The target was a DUF2188 domain-containing protein from Natrialbaceae, possibly only one domain of it. Its binding site posed a mixed chemical problem. Neighboring strands offered a methionine, small polar threonines and a serine, a histidine, and acids and arginines close together, with a tyrosine on a nearby loop. A binder had to cover the greasy and aromatic parts while placing charges so that they met opposites rather than their own kind. All structures and binding changes here came from a computational model; nothing was measured at the bench.

Target sequence: MPDSDDTEYEWEVMVTADVEHTPRVTADSPDDAEDEAAEYIREEYGATPENVTHETELSDGRHQVCVWAERHFYPTATEATEADALEAAKEEVQREHSVQTSDIRGTSARKIREVPA

Starting binder sequence: MNLYLRPFFFDYGDGTLSLFIVLRDEDDPEYVFFEFRFDKTGDTLWFRVGGRFKRITKEEAERIADEIISLVPDVDEDEEDELYRKLSLLLQ

Backbone model:
């Protein structure tokens, strides 16, 4: 017998979150290191740096920089409801990118299609 | 090159609403986004393309949305309809 209360849909979810990165960069000064680190994060992850703070100079001459950047993720989920899809997407992003719940800025879902049973 | 638009609406729960319009080329891992943001507290509307927000009017928001849609030669009619529906939610 079919389970009539379990019609599922595929959802595309946009998750926005603040993510901490600690790149190590070569630069001539702490200020230059901050610029290099922000550019690296922008290029490597397609991110938007929002807080960039030089942390320390390492013994090898590189600089460790803390970069908090807004990132956008587009997980998909197969669930019966939007609420379940949003939660599943948040959990995946948190797991895959080590993001805390408090760092999730928002979630937004689009229903793509009904999934046949 | 296959360009497409995906509108995403956010209600942050603090009086702030956002509509992101994500422009993506299927062959390019990078994306461009456009953001309309409405602040109910101040009754103010803002727009950005990855950068700093600029204050705009509701008329300007409608014109900007039309311009964004025109970037996609064969825009999906359903996505266009959803974009305008979500914009209406933002502009209330």
């Amino acid at each position: 017998m079919p389970d009539s209360d379990d019609t599922e849909y595929e959802w595309e979810v946009m998750v926005t979150a603040d993510v901490e990165h600690t790149p190590r960069v070569t630069a001539d000064s702490p200020d230059d290191a901050e610029d290099e680190a922000a550019e690296y994060i922008r290029e490597e992850y397609g991110a938007t740096p929002e807080n960039v703070t030089h942390e320390t100079e390492l013994s090898d001459g590189r600089h460790q920089v803390c970069v908090w950047a807004e990132r956008h993720f587009y997980p998909t989920a197969t669930e019966a409801t939007e609420a379940d899809a949003l939660e599943a997407a948040k959990e995946e992003v948190q797991r895959e990118h080590s993001v805390q719940t408090s760092d999730i800025r928002g979630t937004s879902a689009r229903k793509i299609r009904e999934v046949p049973a | 090159m296959n360009l497409y638009l995906r509108p995403f609406f956010f209600d942050y729960g603090d009086g702030t609403l956002s509509l992101f319009i994500v422009l993506r080329d299927e062959d390019d891992p990078e994306y461009v986004f456009f953001e309309f943001r409405f602040d109910k507290t101040g009754d103010t509307l803002w727009f950005r393309v990855g950068g700093r927000f600029k204050r705009i009017t509701k008329e300007e928001a409608e014109r900007i949305a039309d311009e964004i849609i025109s970037l996609v030669p064969d825009v999906d009619e359903d996505e266009e309809d959803e974009l305008y529906r979500k914009l209406s939610l933002l502009l209330q």

The starting binder, a 92-residue minibinder, laid its first strand along the site. Binder F8 and F10 covered target M14 and its neighbors, and the backbone of binder F9 hydrogen-bonded to target S108. Binder R6 paired with target E12 but also sat near target R110, a like charge. Farther along, binder F20, Y31 and F33 lay against target H72, binder R48 paired with target E70, and binder E79, on the second helix, paired with target R110. This design was the first template.

## Candidate 1: Y12D and V22A

Note on Y12D with V22A: predicted binding went down sharply, and the template stayed as it was. In the template, binder Y12 sat in a loop against target R105 and G106, while V22, on the second strand, touched target Y74. The model could not place the variant reliably, so its new contacts were unknown. Both changes removed nonpolar surface, which may have contributed, but the pair could not be separated.

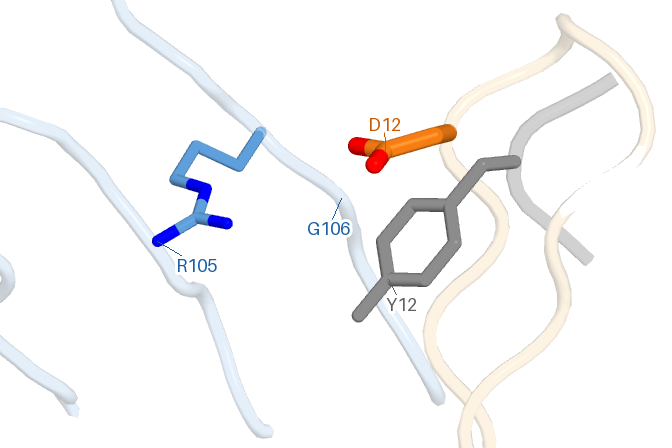
Close-up of Y12D, laid onto the earlier design's pose, near target R105 and G106; the old side chain is gray, the new one orange and the target's residues blue. Only one of the repeated predictions is pictured each time, with dashes for its possible hydrogen bonds; the text goes by what most predictions agree on, which may be fewer bonds.

## Candidate 2: F9P, F10H, Y31H and R48E

This combination was predicted to be strongly unfavorable for binding, and none of it was carried forward. Binder F9 had held target S108 through its backbone, F10 had covered target M14, T16, G106, T107 and S108, and Y31 had rested on target H72 and Y74. R48 had paired with target E70. No trustworthy placement emerged for the variant. One plausible factor was R48E, which put an acid where a base had faced target E70, though any of the four changes could have done the damage.

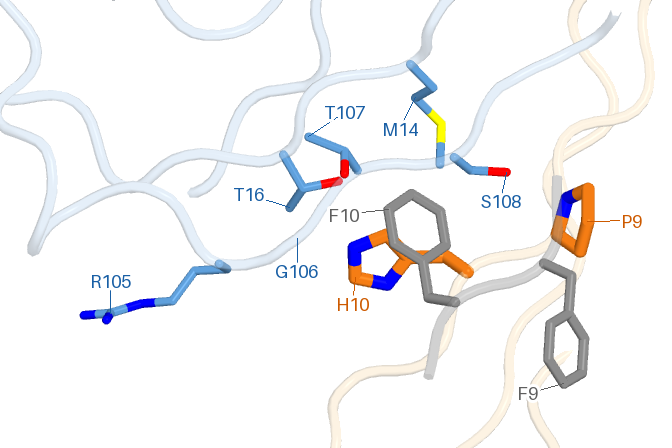
Close-up of F10H and F9P, with target M14, T16, R105, G106, T107 and S108.

## Candidate 3: F10M and E30R

The F10M, E30R variant was predicted to gain affinity for the target, by a plain margin, and both changes entered the template. On the first strand, binder M10 still covered target M14, G106, T107 and S108, though the earlier contact with T16 was gone. Residue 30, in a loop, had no lasting contact with the target before or after. Methionine kept the position nonpolar while adding flexibility, which may have suited this surface. The share owed to E30R remained open.

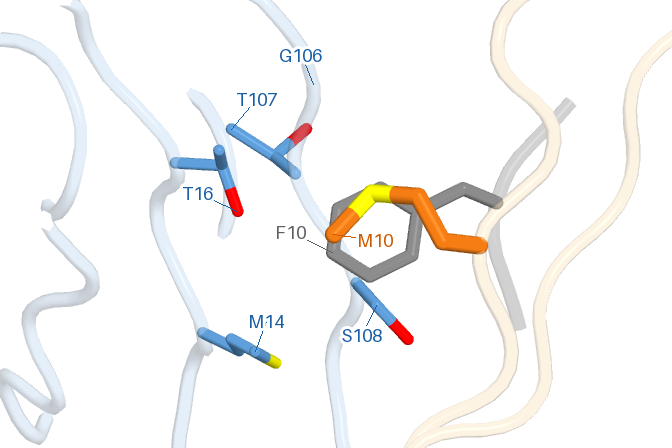
Close-up of F10M, with target M14, T16, G106, T107 and S108.

## Candidate 4: R6E

Comment attached to R6E: it seemed to hurt binding badly in the model, and the template kept R6. That arginine, on the first strand, had formed a salt bridge with target E12 while lying against target R110. The variant gave no dependable pose, so the fate of those contacts could not be read. The likely problem was charge: glutamate would have brought a second acid toward target E12 in place of its basic partner.

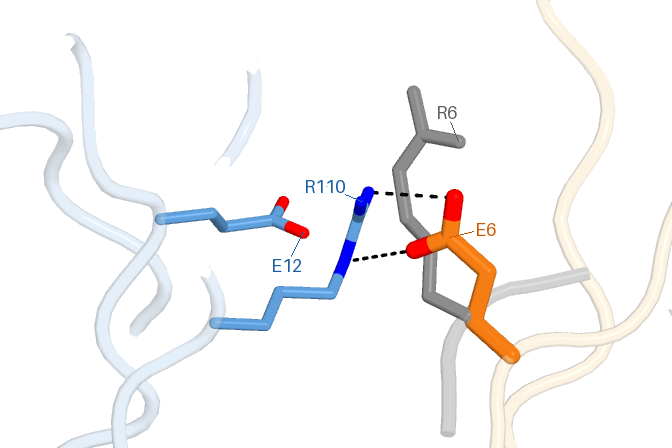
Close-up of R6E, with target E12 and R110.

## Candidate 5: E79P

The E79P variant was predicted to bind the target worse, a plain loss, so E79 stayed in the template. This glutamate, on the binder's second helix, had made a salt bridge with target R110. Proline made no lasting contact there. Proline also tends to disrupt helices, so the change may have disturbed the binder itself as well as removing a charge.

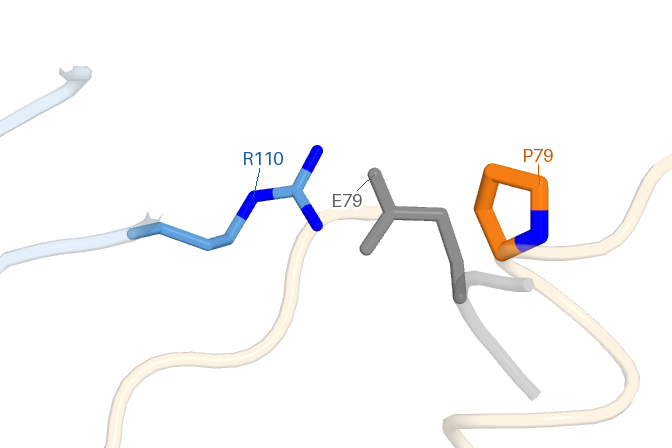
Close-up of E79P, with target R110.

## Candidate 6: R6K, F9R, F20Y and E79D

Note on R6K, F9R, F20Y and E79D together: predicted binding went down by a large margin, and the template was unchanged. Two of the changes kept their charge, R6K near target E12 and R110, and E79D near target R110. F20Y added a hydroxyl to a ring that had covered target M14 and H72. F9R put a long, charged side chain where phenylalanine had been, next to target S108. The model settled on no reliable pose. F9R was the most drastic shift in character and may have mattered, but nothing here isolated it.

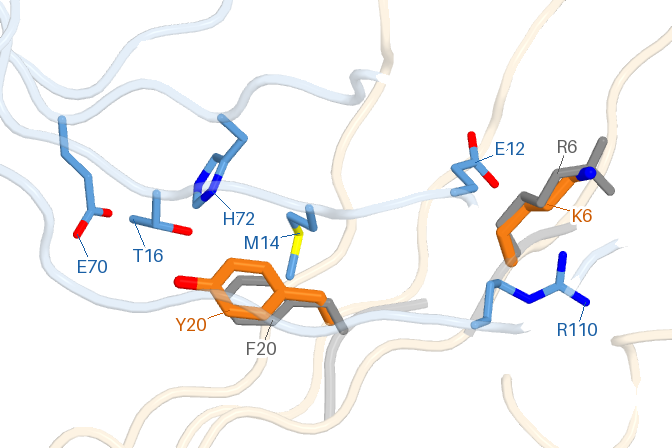
Close-up of R6K and F20Y, with target E12, M14, T16, E70, H72 and R110.

## Candidate 7: F9L

F9L was predicted to be favorable for binding, by a plain margin, and L9 joined the template. The hydrogen bond from the binder's backbone at this position to target S108 was the same before and after, as expected for a bond that does not use the side chain. Nearby, binder M10 regained contact with target T16, and the salt bridge to target R110 passed from E79 to E82. Leucine kept the site nonpolar with less bulk, which may have let the strand settle better.

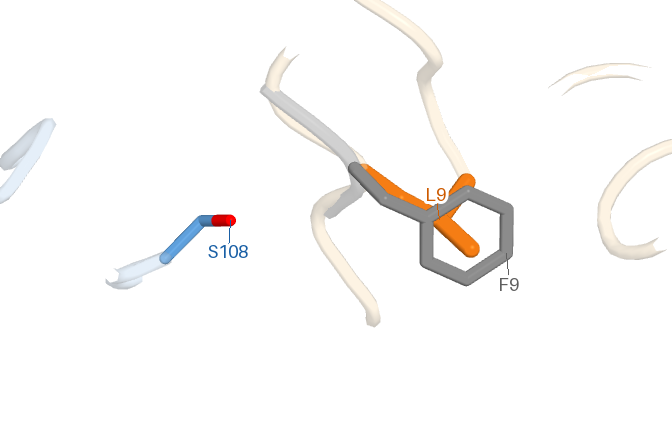
Close-up of F9L, with target S108.

## Candidate 8: F8Y

The F8Y variant was predicted to lose affinity for the target, plainly though not drastically, and F8 was retained. In the template, F8 lay on the first strand against target E12, M14, Y74, S108 and R110. Tyrosine kept most of that coverage and added a hydrogen bond to target E12. On paper this looked like an even exchange, so the contacts did not explain the loss.

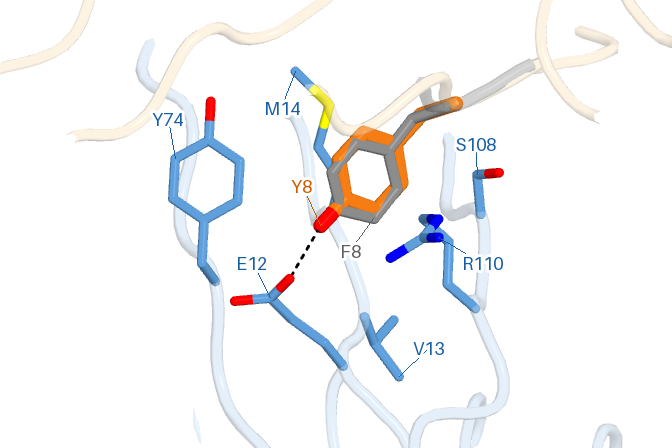
Close-up of F8Y, with target E12, V13, M14, Y74, S108 and R110.

## Candidate 9: F8R

Comment attached to F8R: it seemed to hurt predicted binding severely, and F8 again stayed in the template. The phenylalanine had offered an aromatic face to target M14 and Y74 and to the neighboring E12, S108 and R110. With arginine, the model found no pose worth trusting. The change gave up the aromatic ring and brought a positive charge toward target R110, a likely source of repulsion despite the presence of E12.

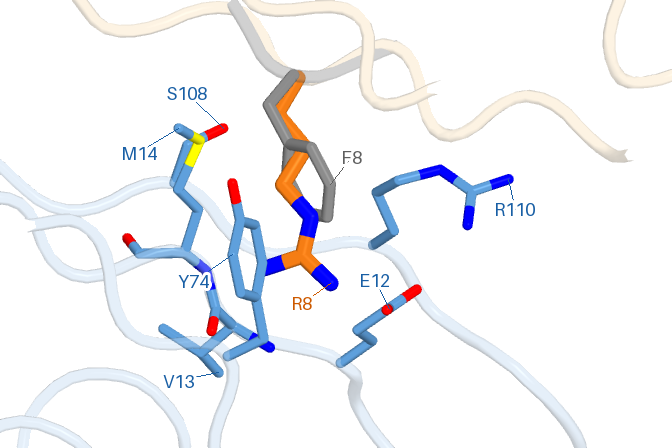
Close-up of F8R, laid onto the earlier design's pose, with target E12, V13, M14, Y74, S108 and R110.

## Candidate 10: F8Y, R24K, P29R and K86L

The variant with F8Y, R24K, P29R and K86L was predicted to bind the target plainly worse, and all four changes were dropped. Y8 again hydrogen-bonded to target E12, and K24, on the second strand, kept the salt bridge to E12 that R24 had made. R29 found no lasting partner. K86L removed a positive charge near target R110. Elsewhere, binder R6 lost its salt bridge with E12, and E79 replaced E82 as the partner of R110. The lost R6 pairing may have contributed. F8Y had also scored poorly alone, but the other changes were not isolated.

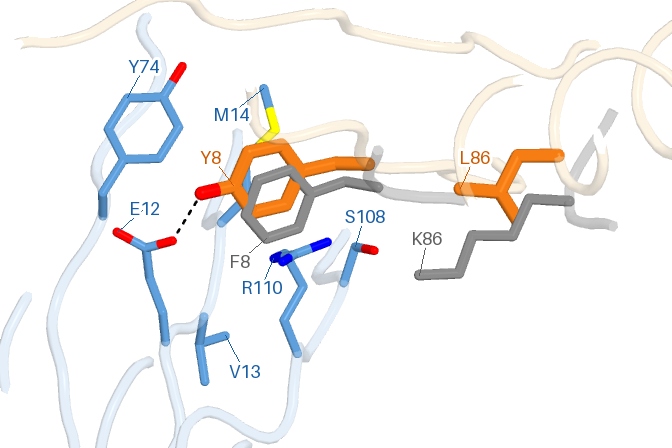
Close-up of F8Y and K86L, with target E12, V13, M14, Y74, S108 and R110.

## Candidate 11: R24N

Note on R24N: predicted binding went up, by a plain margin, and N24 entered the template. R24 had formed a salt bridge with target E12; N24 made no steady contact with the target. The bridge from binder E82 to target R110 also disappeared, as did the crowding of binder K86 against R110. A gain alongside lost salt bridges was unexpected. Binder R6 still paired with E12, so the second arginine may have been redundant, but the contacts gave no full explanation.

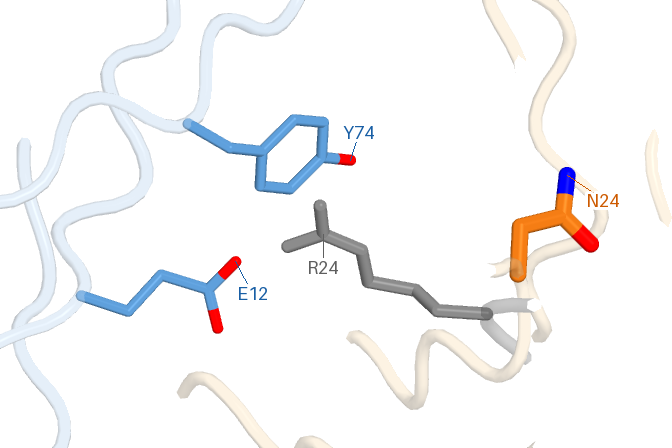
Close-up of R24N, with target E12 and Y74.

## Candidate 12: L9N, F20Y, R30H and F33Y

This set was predicted to be strongly unfavorable for binding, and the template did not change. Yet the contacts looked nearly intact: N9 kept the backbone hydrogen bond to target S108, Y20 still covered target M14 and H72, and Y33 still lay against H72. H30, like R30 before it, only grazed target E43. Binder R48 even gained a hydrogen bond to target T48. The listed contacts therefore did not explain the drop. Three of the changes made nonpolar side chains more polar, a possible cost that the contacts would not show.

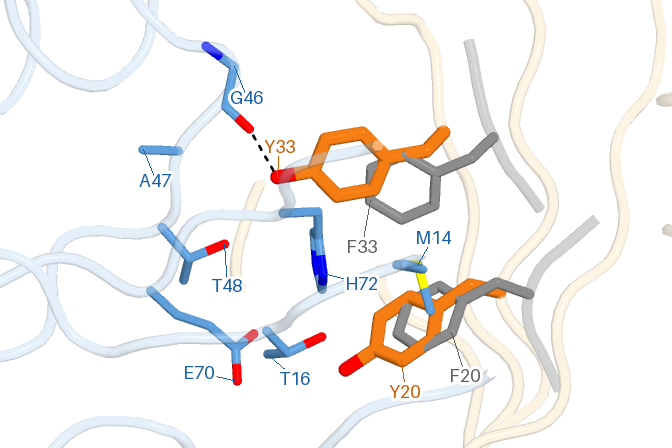
Close-up of F20Y and F33Y, with target M14, T16, G46, A47, T48, E70 and H72.

## Candidate 13: L9F and F33E

The L9F, F33E variant was predicted to keep the affinity of the template, which was left as it stood. F9 preserved the backbone hydrogen bond to target S108. On the third strand, E33 still touched target H72 and added a hydrogen bond to target Y74. The whole pose shifted: binder D14 formed a salt bridge with target R105, and binder Y12 reached target T16, while F8 gave up contacts with target V13 and S108. The new polar contacts may have offset the lost packing.

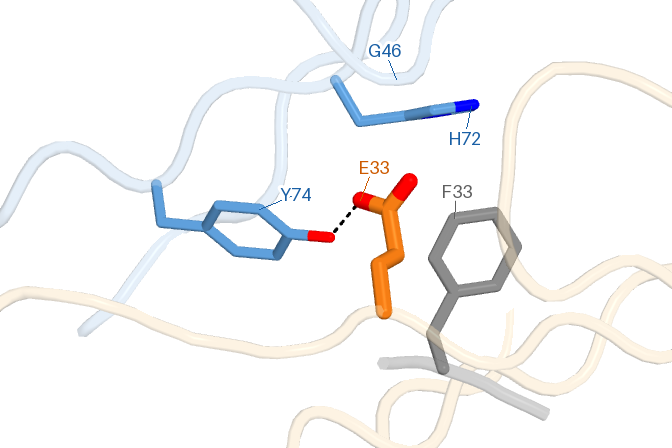
Close-up of F33E, with target G46, H72 and Y74.

## Candidate 14: R6I, F8Y, F34A and V49Q

Comment attached to R6I, F8Y, F34A and V49Q: together they seemed to help predicted binding, plainly, and all four entered the template. I6 kept contact with target R110 but ended both the salt bridge to E12 and the like-charge crowding that R6 had brought. Y8 hydrogen-bonded to E12. Residues 34 and 49 had no steady target contact before or after. The pose moved, and binder R30 now paired with E12 while V22 reached target M14; Y31 and F33 lost their contacts with Y74 and H72. R30 may have made R6's charge dispensable, but no single change could claim the gain.

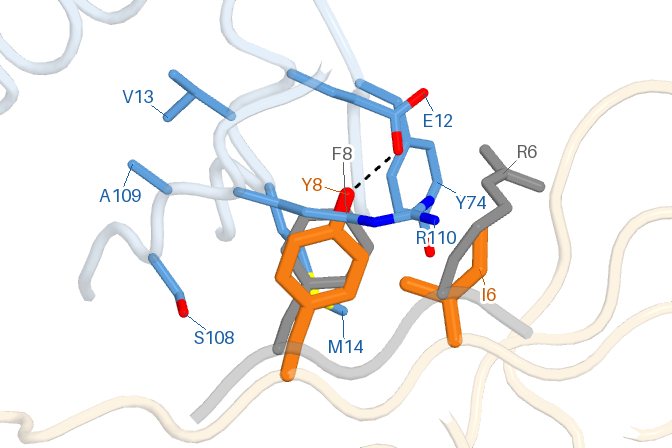
Close-up of F8Y and R6I, with target E12, V13, M14, Y74, S108, A109 and R110.

## Candidate 15: Y8F

The Y8F variant was predicted to bind the target about as well, and the template kept Y8. Phenylalanine gave up the hydrogen bond to target E12 but packed against that residue instead, and it held the contacts with target M14, Y74, S108 and R110. The aromatic ring, common to both, probably did most of the work here.

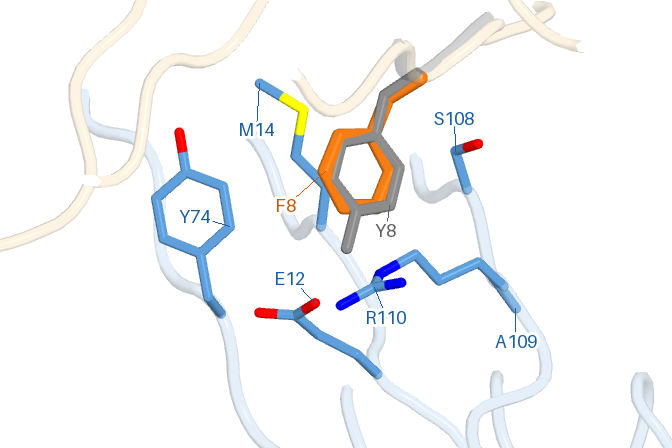
Close-up of Y8F, with target E12, M14, Y74, S108, A109 and R110.

## Candidate 16: N2K

Note on N2K: predicted binding stayed put, and N2 remained in the template. This loop residue, near the start of the binder, had no steady contact with the target as either asparagine or lysine. An added positive charge probably had little to act on at that distance.

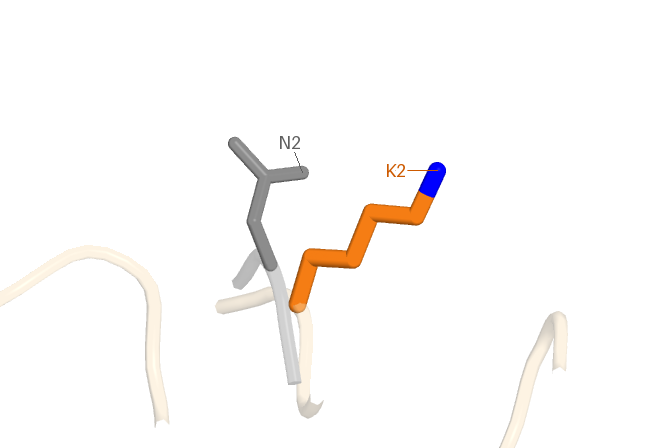
Close-up of N2K, with no target residue close enough to be drawn.

## Candidate 17: R30F and V32N

R30F with V32N was predicted to be strongly unfavorable for binding, and neither change was kept. In the template, the loop residue R30 touched target E12 and Y74 and formed a salt bridge with E12, though it also sat near target R110. F30 kept the packing but not the charge pairing. On the third strand, N32 replaced V32's packing on target H72 with a hydrogen bond. Binder V22 also lost target M14, and binder R48 lost its salt bridge with target E70. Losing charge pairs at two acids may explain much of the fall, though the two changes were not separated.

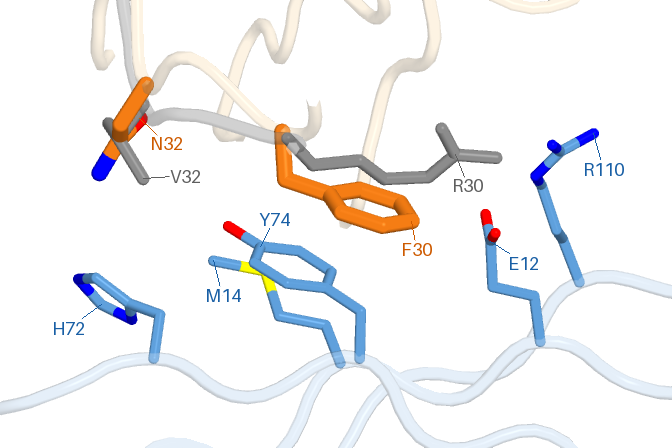
Close-up of R30F and V32N, with target E12, M14, H72, Y74 and R110.

## Candidate 18: L9M and Y12D

The L9M, Y12D variant was predicted to lose affinity for the target by a large margin, and the template held. M9 kept the backbone hydrogen bond to target S108. Y12 had packed against target R105; D12 made only slight contact with it, and no salt bridge appeared despite the opposite charges. The lost aromatic surface was a reasonable suspect, with the part played by L9M unresolved.

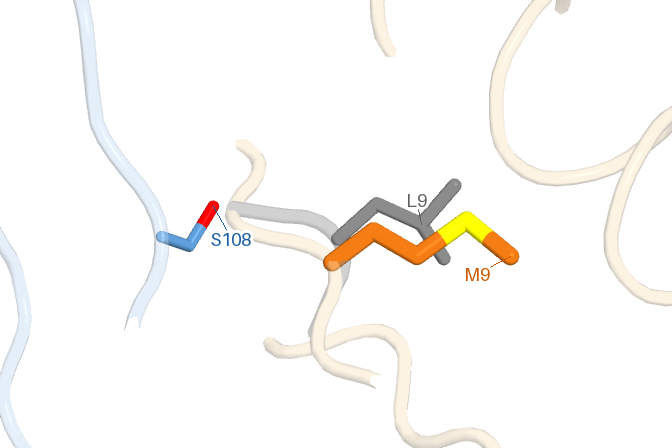
Close-up of L9M, with target S108.

## Candidate 19: M10S, F20T, V22Y and R48T

Comment attached to M10S, F20T, V22Y and R48T: the set seemed to hurt predicted binding severely, and the template was kept. M10 had covered target M14, T16, G106, T107 and S108; F20 had covered M14 and H72; V22 had touched M14 and Y74; and R48 had paired with target E70. The model gave no dependable pose. M10S and F20T replaced nonpolar side chains with small polar ones, and R48T removed a charge, all plausible losses that could not be ranked.

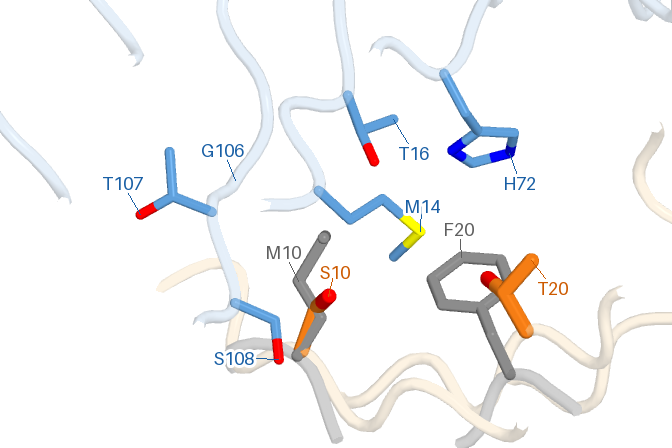
Close-up of M10S and F20T, with target M14, T16, H72, G106, T107 and S108.

## The final design

The overall best was the template set by candidate 14. It carried R6I, F8Y, F9L, F10M, R24N, E30R, F34A and V49Q, and it was predicted to bind far better than the starting design. The model was confident in its interface, but whether it truly binds remained unknown.

Final binder sequence: MNLYLIPYLMDYGDGTLSLFIVLNDEDDPRYVFAEFRFDKTGDTLWFRQGGRFKRITKEEAERIADEIISLVPDVDEDEEDELYRKLSLLLQ

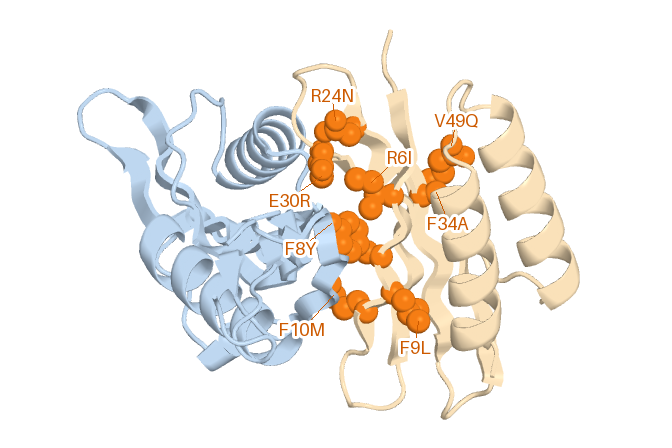
The whole final complex, with the target pale blue, the binder pale orange, and the side chains that differ from the start shown as orange spheres.

## What this target wants from a binder

The predictions favored a first strand that was mostly nonpolar. Position 8 called for an aromatic ring facing target M14 and Y74: phenylalanine and tyrosine came out level in the last template, although tyrosine had cost something in an earlier one, and arginine fared very poorly. Position 9 held target S108 through its backbone, and leucine improved on phenylalanine when tested alone. Position 10 appeared to suit methionine, though that gain arrived together with E30R. Binder F20 and V22 supplied further nonpolar cover over M14, H72 and Y74; replacements there failed only in combinations, so the evidence was suggestive.

Charge needed careful placement. Target E12 favored a basic or hydrogen-bonding partner, and an acid at position 6 was strongly disfavored. One basic partner seemed to be enough: R24 was better replaced by asparagine, and isoleucine at position 6 was tolerated within a set where R30 took over the pairing. Binder R48 opposite target E70 looked worth keeping, though its replacements were never tested alone. Near target R110, the predictions favored acids on the second helix and disfavored proline at position 79.

Y12 was best left aromatic beside target R105, since both sets containing Y12D fell sharply. Position 2, away from the interface, had little influence. The broad advice from these predictions was to keep the central strand nonpolar, give each target charge an opposite partner, and avoid placing like charges together or trading packed side chains for small polar ones.